# Mutating a minibinder against a NinX family phage protein

The target is a NinX family phage protein from Burkholderiaceae.

Target sequence: MKVSELSGALLDYWVARCEMEGQLSGHELRRKAEGVCLIVDLSDDQVVGYICEGIRGRYRARKDWNLVNGEWCYQPSSDWAFGGPIIERERFNLIPSCGDAGSWFARDVSRDVAIWHFGPTVLVAAMRVFVASRFGTEVPDEVPA

Starting binder sequence: MSEKGLKKVQEVLEQVGEDPGISMTLLDKMAKAGEVTPEDLREIKPLFIKQIQRPMQKLADELEEERRRAQ

Computed backbone of the complex, before any changes:
């Protein structure tokens, strides 16, 4: 799958893969089911969060799951609390599009060859650039278990 | 502007509708390789491709500044 086509939980999953030595240090990703990935704290083997293809209009992990137990949904492509620190750390350029209302380009110039991506929001564009800076222009279509 | 530079930019512009990010990546690579000038980018950009006007202007300005520093 092209990085330029990533969105939602799939984009969040590949950002999480990039952040295993960053925001998710000391954690690992475990596939629970199709479209559901668990975030596990390696120090005590406890599930602390999720990455999930959301069910329409409801909780991302599952309909019957909630965050009562301190679990959280890792959403860097839609939640500034996760995505903002990545943008700041990586020092991406952010450039609004003239043609599409609310759309954005992001650019990483930290390498000899700049990487640009486009998205409907700042976070989507920036997280696509972040994933591409680590994995290139394509990622696998399915997440291995 | 050379005819080769114009043709290269036009080829990239034809794919903007499908992937504007890849188009800007290719233009940035061409610029870094010295294959396009800031004048090339300014002349073509405003007439045809509204989505990338601002990013193209930023790239053209950066190339012009790099050219000044190299002189």
């Amino acid at each position: 799958m092209k990085v330029s086509e990533l969105s939602g939980a799939l984009l969040d999953y590949w950002v999480a893969r990039c952040e295993m030595e960053g925001q998710l240090s000391g954690h690992e990703l475990r596939r629970k089911a199709e479209g559901v990935c668990l975030i596990v704290d390696l120090s005590d083997d406890q599930v602390v969060g999720y990455i999930c293809e959301g069910i329409r209009g409801r909780y991302r992990a599952r309909k019957d799951w909630n965050l009562v137990n301190g679990e959280w949904c890792y959403q860097p492509s839609s939640d500034w609390a996760f995505g903002g620190p990545i943008i700041e750390r990586e020092r991406f350029n952010l450039i609004p599009s003239c043609g599409d209302a609310g759309s954005w380009f992001a650019r990483d110039v930290s390498r000899d060859v700049a990487i640009w991506h486009f998205g409907p929001t700042v976070l989507v564009a920036a997280m696509r650039v972040f994933v591409a800076s680590r994995f290139g222009t394509e990622v696998p279509d399915e997440v291995p278990a | 502007m050379s005819e080769k530079g114009l043709k290269k930019v036009q080829e990239v512009l034809e794919q903007v509708g499908e992937d504007p990010g890849i188009s800007m990546t290719l233009l940035d690579k061409m610029a870094k390789a010295g294959e396009v000038t800031p004048e090339d980018l300014r002349e073509i950009k405003p007439l045809f491709i509204k989505q990338i006007q601002r990013p193209m202007q930023k790239l053209a300005d950066e190339l012009e500044e790099e050219r000044r520093r190299a002189q």

All structures and changes in binding described here are predicted, not measured.

## Step 1: Asp28 to Glu and Arg54 to Glu

Mutating binder Asp28 and Arg54 to Glu is predicted to be strongly deleterious relative to the starting design, which serves as the baseline. In helix 2, Asp28 forms a salt bridge with target Arg107, lies against target Ala114 and Trp116, and hydrogen-bonds to the latter. In helix 4, Arg54 rests on target Pro96 and Cys98. The variant has no reliably modelled complex, and either the longer acid or the charge reversal could be responsible. Neither is kept.

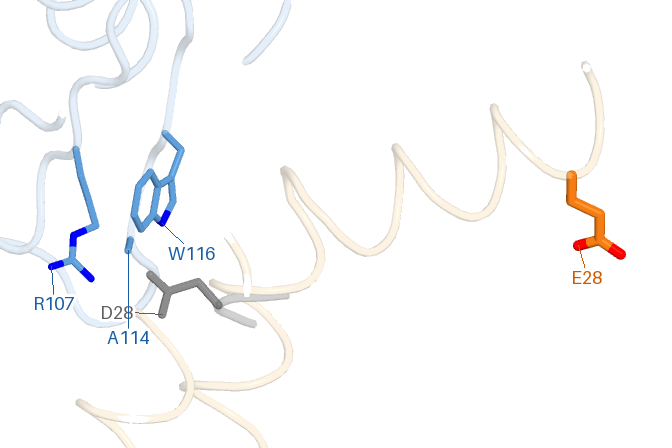
Asp28 to Glu overlaid on the baseline pose, with the old side chain in gray, the new in orange, and target Arg107, Ala114 and Trp116 in blue. Only one of the repeated predictions is pictured each time, with dashes for its possible hydrogen bonds; only those that persist from model to model count as bonds in the text.

## Step 2: Asp19 to Leu

With binder Asp19 changed to Leu, predicted affinity decreases sharply. This loop aspartate hydrogen-bonds to Ser4, in a target helix. The new contacts are uncertain, but a leucine side chain cannot make that bond, which may explain the loss. Asp19 stays.

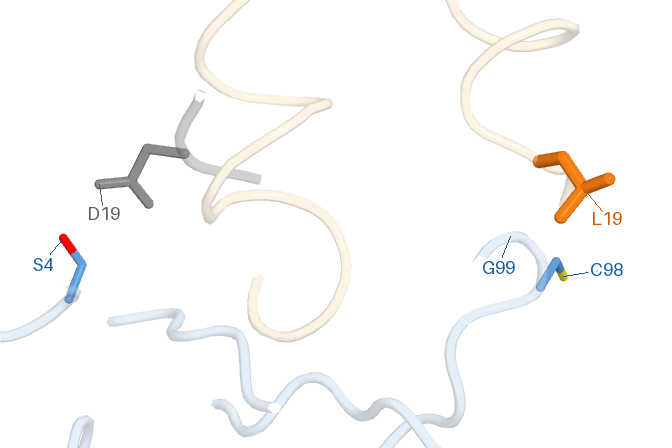
Asp19 to Leu overlaid on the baseline pose, with target Ser4, Cys98 and Gly99.

## Step 3: Met24 to Phe

Replacing binder Met24 with Phe is computed to be highly unfavorable. From helix 2, methionine fits against Phe105 and Trp116, two aromatic residues on target strands. The mutant cannot be placed with confidence; perhaps a rigid ring fails to fit where a flexible chain can. The baseline stands.

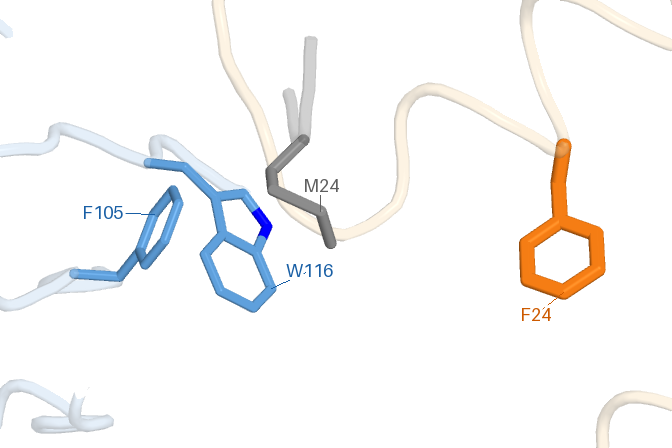
Met24 to Phe superimposed on the baseline, beside target Phe105 and Trp116.

## Step 4: Gln51 to Glu

Changing binder Gln51 to Glu is predicted to be neutral. This helix 4 position keeps its backbone hydrogen bond to target Ser97. Its hydrogen bond to target Asp100 gives way to a close approach of two negative charges, while the glutamate gains packing against target Phe105 and Phe118. These effects may roughly cancel, and Gln51 is retained.

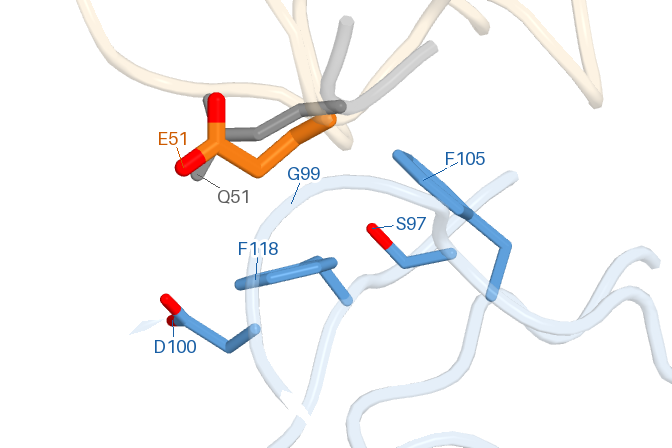
Gln51 to Glu, with target Ser97, Gly99, Asp100, Phe105 and Phe118.

## Step 5: Lys32 to His and Glu62 to Lys

When binder Lys32 becomes His and Glu62 becomes Lys, the modelled interface deteriorates severely. Lys32, in helix 2, only grazes target Asp112, whereas Glu62, in helix 4, forms a salt bridge with target Arg107. Setting a positive charge opposite that arginine is a plausible cause, although the mutations are not separated and no dependable arrangement emerges. Both are discarded.

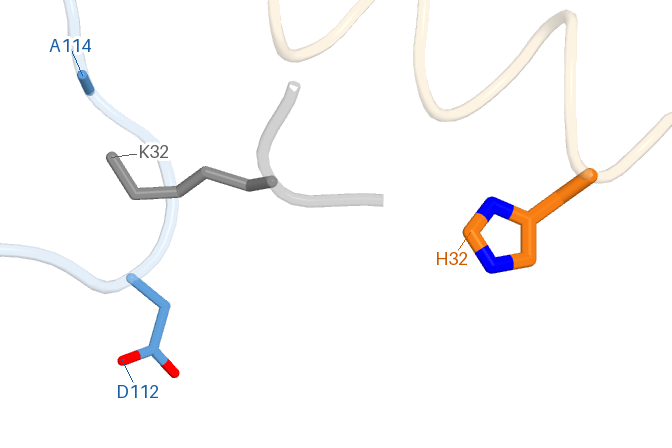
Lys32 to His overlaid on the baseline pose, near target Asp112 and Ala114.

## Step 6: Glu62 to Gln

Binder Glu62 to Gln, made alone, is predicted to be strongly deleterious. Glutamine has nearly the shape of glutamate but lacks the charge that pairs with target Arg107. Although the mutant's contacts are unresolved, this suggests that the charge itself matters. Glu62 stays.

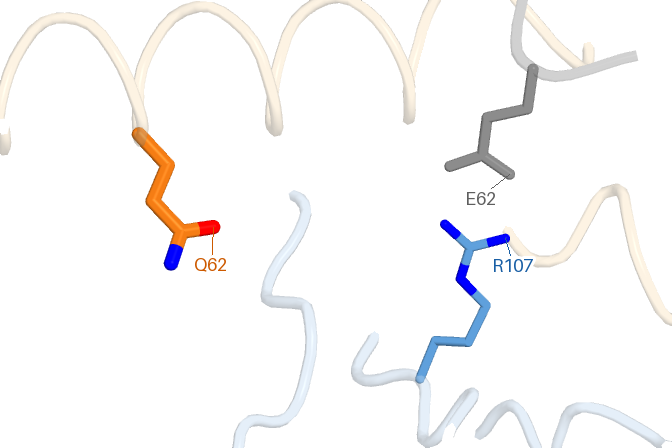
Glu62 to Gln superimposed on the baseline, with target Arg107.

## Step 7: Pro55 to Val

Predicted affinity decreases greatly when binder Pro55 is mutated to Val. The proline, in helix 4, nestles against target Ile95, Phe105 and Trp116. Valine is also nonpolar, yet gives no convincing complex, so the compact ring or its effect on the backbone may be what suits this site. Pro55 is kept.

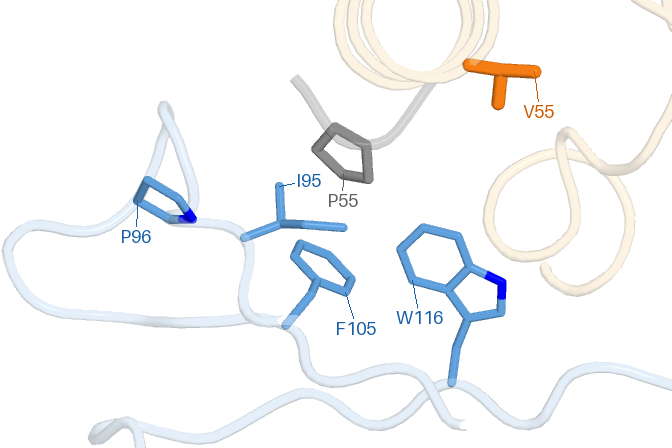
Pro55 to Val overlaid on the baseline pose, among target Ile95, Pro96, Phe105 and Trp116.

## Step 8: Pro20 to Ile and Thr25 to Gln

Together, binder Pro20 to Ile and Thr25 to Gln are computed to be unfavorable. Both sit in helix 2, where Pro20 lies on target Phe105 and Phe118 and Thr25 hydrogen-bonds to the backbone of target Trp116. Larger side chains could disturb either contact, but their placement is uncertain. The baseline is unchanged.

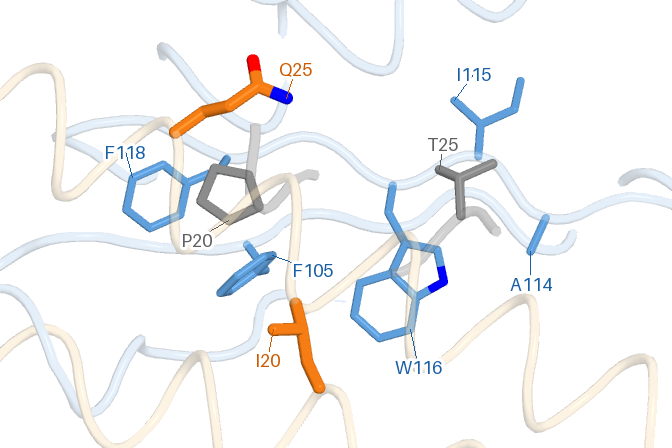
Pro20 to Ile and Thr25 to Gln superimposed on the baseline, with target Phe105, Trp116 and Phe118 among the residues drawn.

## Step 9: Asp19 to Asn

Mutating binder Asp19 to Asn is predicted to be highly deleterious. Asparagine could in principle preserve the hydrogen bond to target Ser4, but the complex is no longer modelled reliably. Taken with the leucine result, this suggests a preference for a charged carboxylate as the acceptor. Aspartate remains.

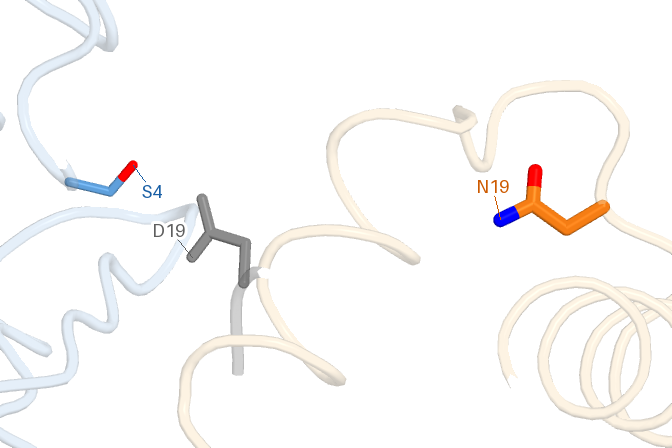
Asp19 to Asn overlaid on the baseline pose, beside target Ser4.

## Step 10: Ile52 to Phe and Glu62 to Arg

With binder Ile52 changed to Phe and Glu62 to Arg, the modelled interface deteriorates sharply. Ile52, in helix 4, contacts target Phe105, which a bulkier ring might crowd. Arg62 would replace attraction to target Arg107 with repulsion. Neither explanation can be checked without a trustworthy structure, and the pair is dropped.

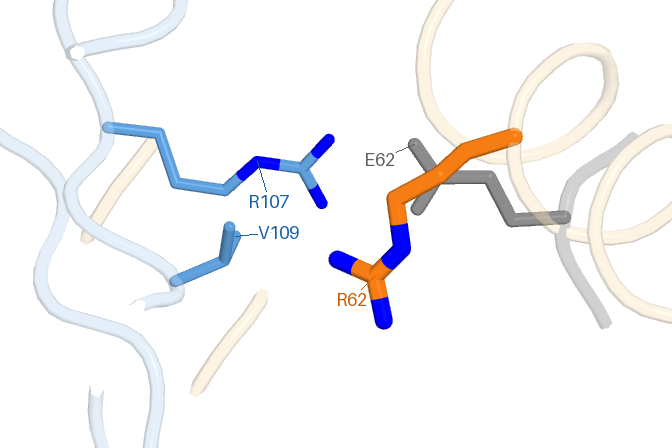
Glu62 to Arg superimposed on the baseline, with target Arg107 and Val109.

## Step 11: Pro20 to Ala and Asp28 to Ser

Combining binder Pro20 to Ala with Asp28 to Ser is computed to be very unfavorable. Alanine offers less surface to target Phe105 and Phe118, while serine has no charge for target Arg107 and less reach toward target Trp116. Either loss could contribute, though the binding geometry is undetermined. Neither mutation is adopted.

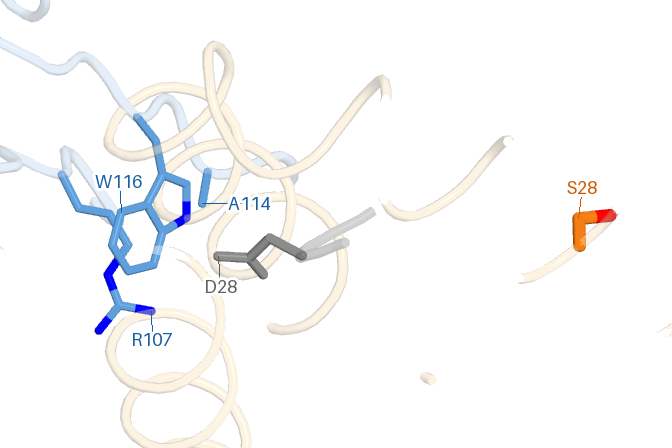
Asp28 to Ser overlaid on the baseline pose, with target Arg107, Ala114 and Trp116.

## Step 12: Lys32 to Arg and Leu59 to Arg

Predicted affinity decreases steeply when binder Lys32 and Leu59 both become Arg. Lys32 has only marginal contact with target Asp112, as does Leu59, in helix 4, with target Arg107. These contacts do not explain so large an effect, and the new ones are unknown. Added positive charge near target Arg107 is one possibility. The baseline holds.

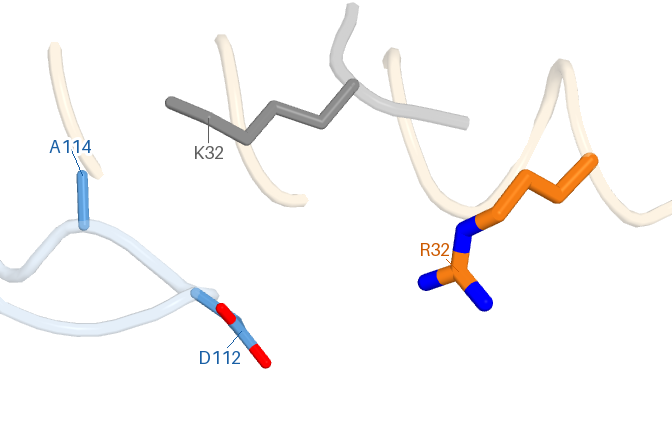
Lys32 to Arg superimposed on the baseline, near target Asp112 and Ala114.

## Step 13: Thr25 to Glu

Binder Thr25 to Glu is predicted to be strongly deleterious. The threonine hydroxyl can both donate and accept hydrogen bonds, and its short reach may suit the backbone of target Trp116. Glutamate is longer and normally only accepts, which could explain why no credible complex results. Thr25 is retained.

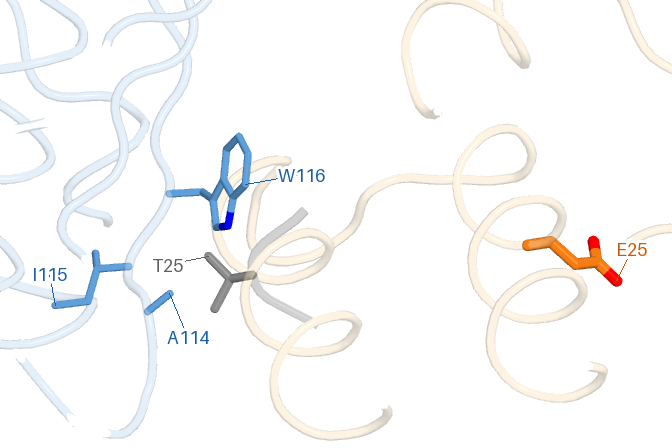
Thr25 to Glu overlaid on the baseline pose, with target Ala114, Ile115 and Trp116.

## Step 14: Glu62 to Ala

Shortening binder Glu62 to Ala is computed to be unfavorable. The binder's placement becomes uncertain, and loss of the salt bridge to target Arg107 is again the likely cause. The contacts do not explain why alanine costs less than glutamine. Glu62 remains.

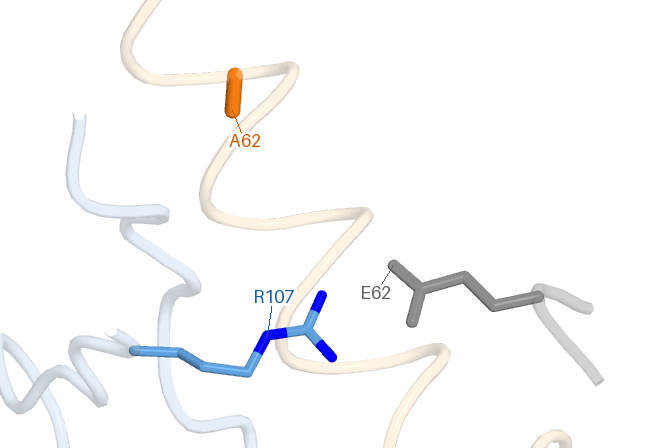
Glu62 to Ala superimposed on the baseline, beside target Arg107.

## Step 15: Asp28 to Gly and Glu62 to Asp

When binder Asp28 becomes Gly and Glu62 becomes Asp, the modelled interface deteriorates greatly. Glycine removes the side chain that meets target Arg107, Ala114 and Trp116, and may loosen helix 2. Asp62 keeps its charge but might fall short of that arginine. With two mutations and no reliable structure, the cause stays open. Both are rejected.

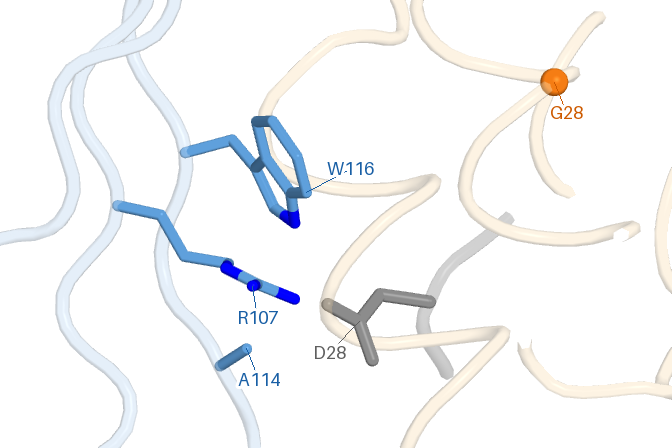
Asp28 to Gly overlaid on the baseline pose, with target Arg107, Ala114 and Trp116.

## Step 16: Lys8 to Ile

Mutating binder Lys8 to Ile is predicted to be strongly beneficial. Neither side chain at this helix 1 position makes a persistent contact with the target, so the contacts do not explain the gain. Isoleucine might improve the binder's own packing and steady the helices that face the target. This variant becomes the baseline.

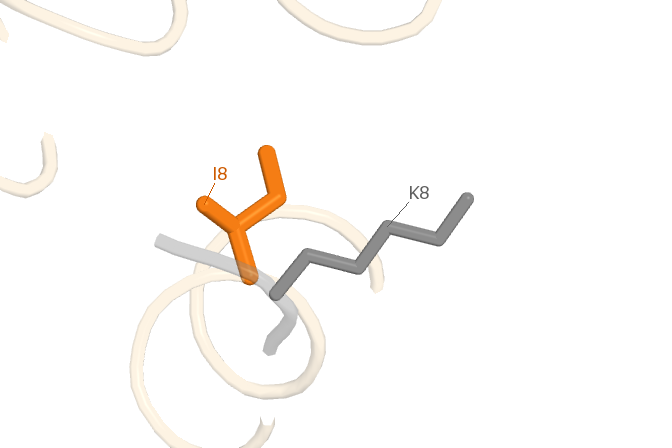
Lys8 to Ile, with no target residue near enough to be drawn.

## Step 17: Ile22 to Glu and Lys58 to Ile

With binder Ile22 changed to Glu and Lys58 to Ile, predicted affinity increases over the new baseline. In helix 2, Ile22 only brushes target Ser4 and Trp116, whereas Glu22 forms a salt bridge with target Lys2 and a hydrogen bond to target Ser4. In helix 4, Lys58 lies against target Ile95 but brings a positive charge close to target Arg107. Ile58 removes that charge and keeps only a light contact with target Ile95.

Elsewhere, binder Asp28 loses its salt bridge to target Arg107, and binder Arg54 its packing against target Pro96. The new polar contacts and reduced repulsion may outweigh these losses, but neither mutation can be credited alone. Both join Ile8 in the baseline.

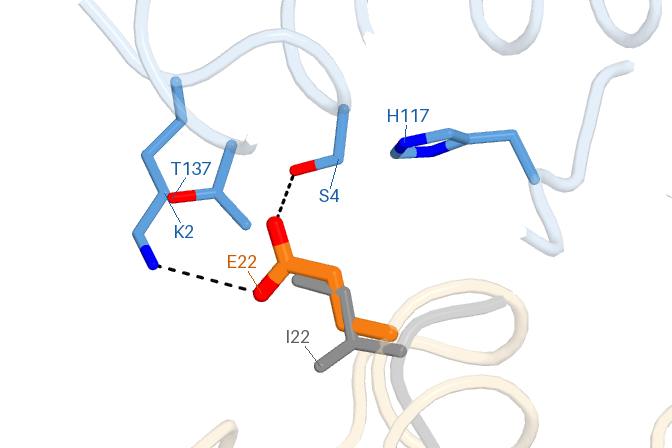
Ile22 to Glu, with target Lys2, Ser4, His117 and Thr137.

## Step 18: Pro20 to Leu

Replacing binder Pro20 with Leu is computed to be highly unfavorable. Proline still rests on target Phe105 and Phe118 in the baseline, while the leucine variant cannot be positioned reliably. Nonpolar character alone seems insufficient; the ring's shape, or its constraint on the beginning of helix 2, may matter. Pro20 stays.

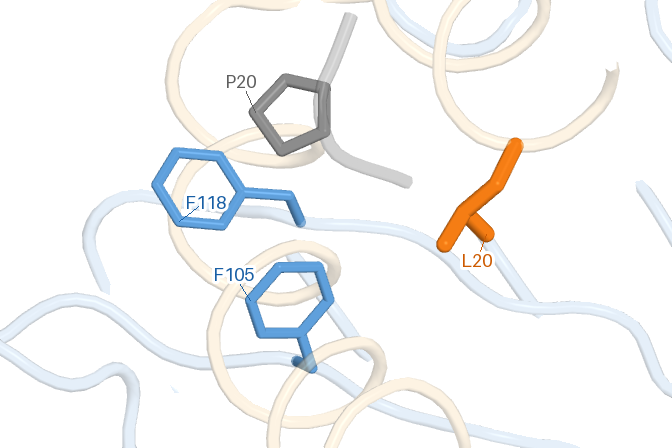
Pro20 to Leu superimposed on the baseline, with target Phe105 and Phe118.

## Step 19: Pro20 to Asp and Glu62 to Leu

Binder Pro20 to Asp with Glu62 to Leu is predicted to be severely deleterious. Aspartate would bring a charge against target Phe105 and Phe118, and leucine cannot form the salt bridge to target Arg107. Either could account for the lack of a well-defined complex. The baseline is kept.

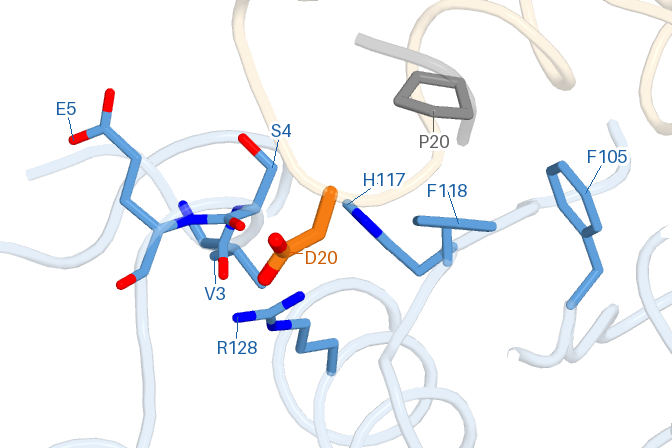
Pro20 to Asp overlaid on the baseline pose, with target residues including Ser4, Glu5, Phe105 and Phe118.

## The design with Lys8 to Ile, Ile22 to Glu and Lys58 to Ile

The best design in the series carries these three mutations. Its interface is modelled with confidence, and its predicted binding is far better than that of the start.

Final binder sequence: MSEKGLKIVQEVLEQVGEDPGESMTLLDKMAKAGEVTPEDLREIKPLFIKQIQRPMQILADELEEERRRAQ

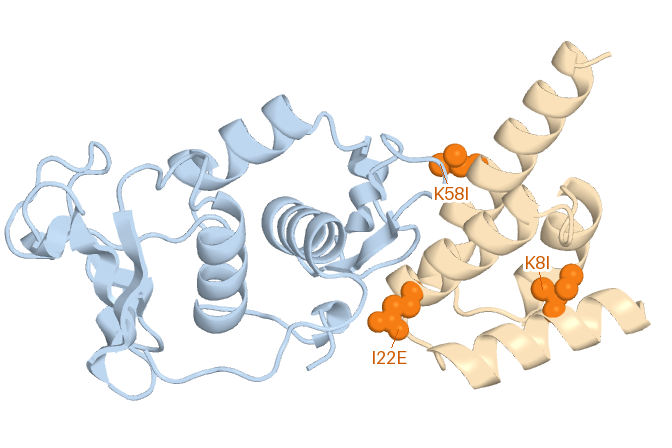
The whole final complex, with the target pale blue, the binder pale orange, and the side chains of binder Ile8, Glu22 and Ile58 as orange spheres.

## What the target wants from a binder

The predictions favor closely fitting nonpolar side chains over target Phe105, Trp116 and Phe118. Binder Pro20, Met24, Ile52 and Pro55 cover this patch, and even single nonpolar replacements at 20, 24 and 55 are computed to be very costly.

Around the patch, they favor specific polar partners: binder Asp19 for target Ser4, binder Thr25 and Asp28 for hydrogen bonds to target Trp116, and binder Glu62 for target Arg107. Glutamate at binder position 22, facing target Lys2, and an uncharged isoleucine at 58 are favored as a pair. Away from the interface, isoleucine is strongly preferred to lysine at binder position 8.

The predictions argue against neutralizing binder Asp19 or Glu62, replacing either interface proline, or enlarging Met24 or Thr25. More tentatively, since the evidence comes from paired mutations, they disfavor positive charge near target Arg107.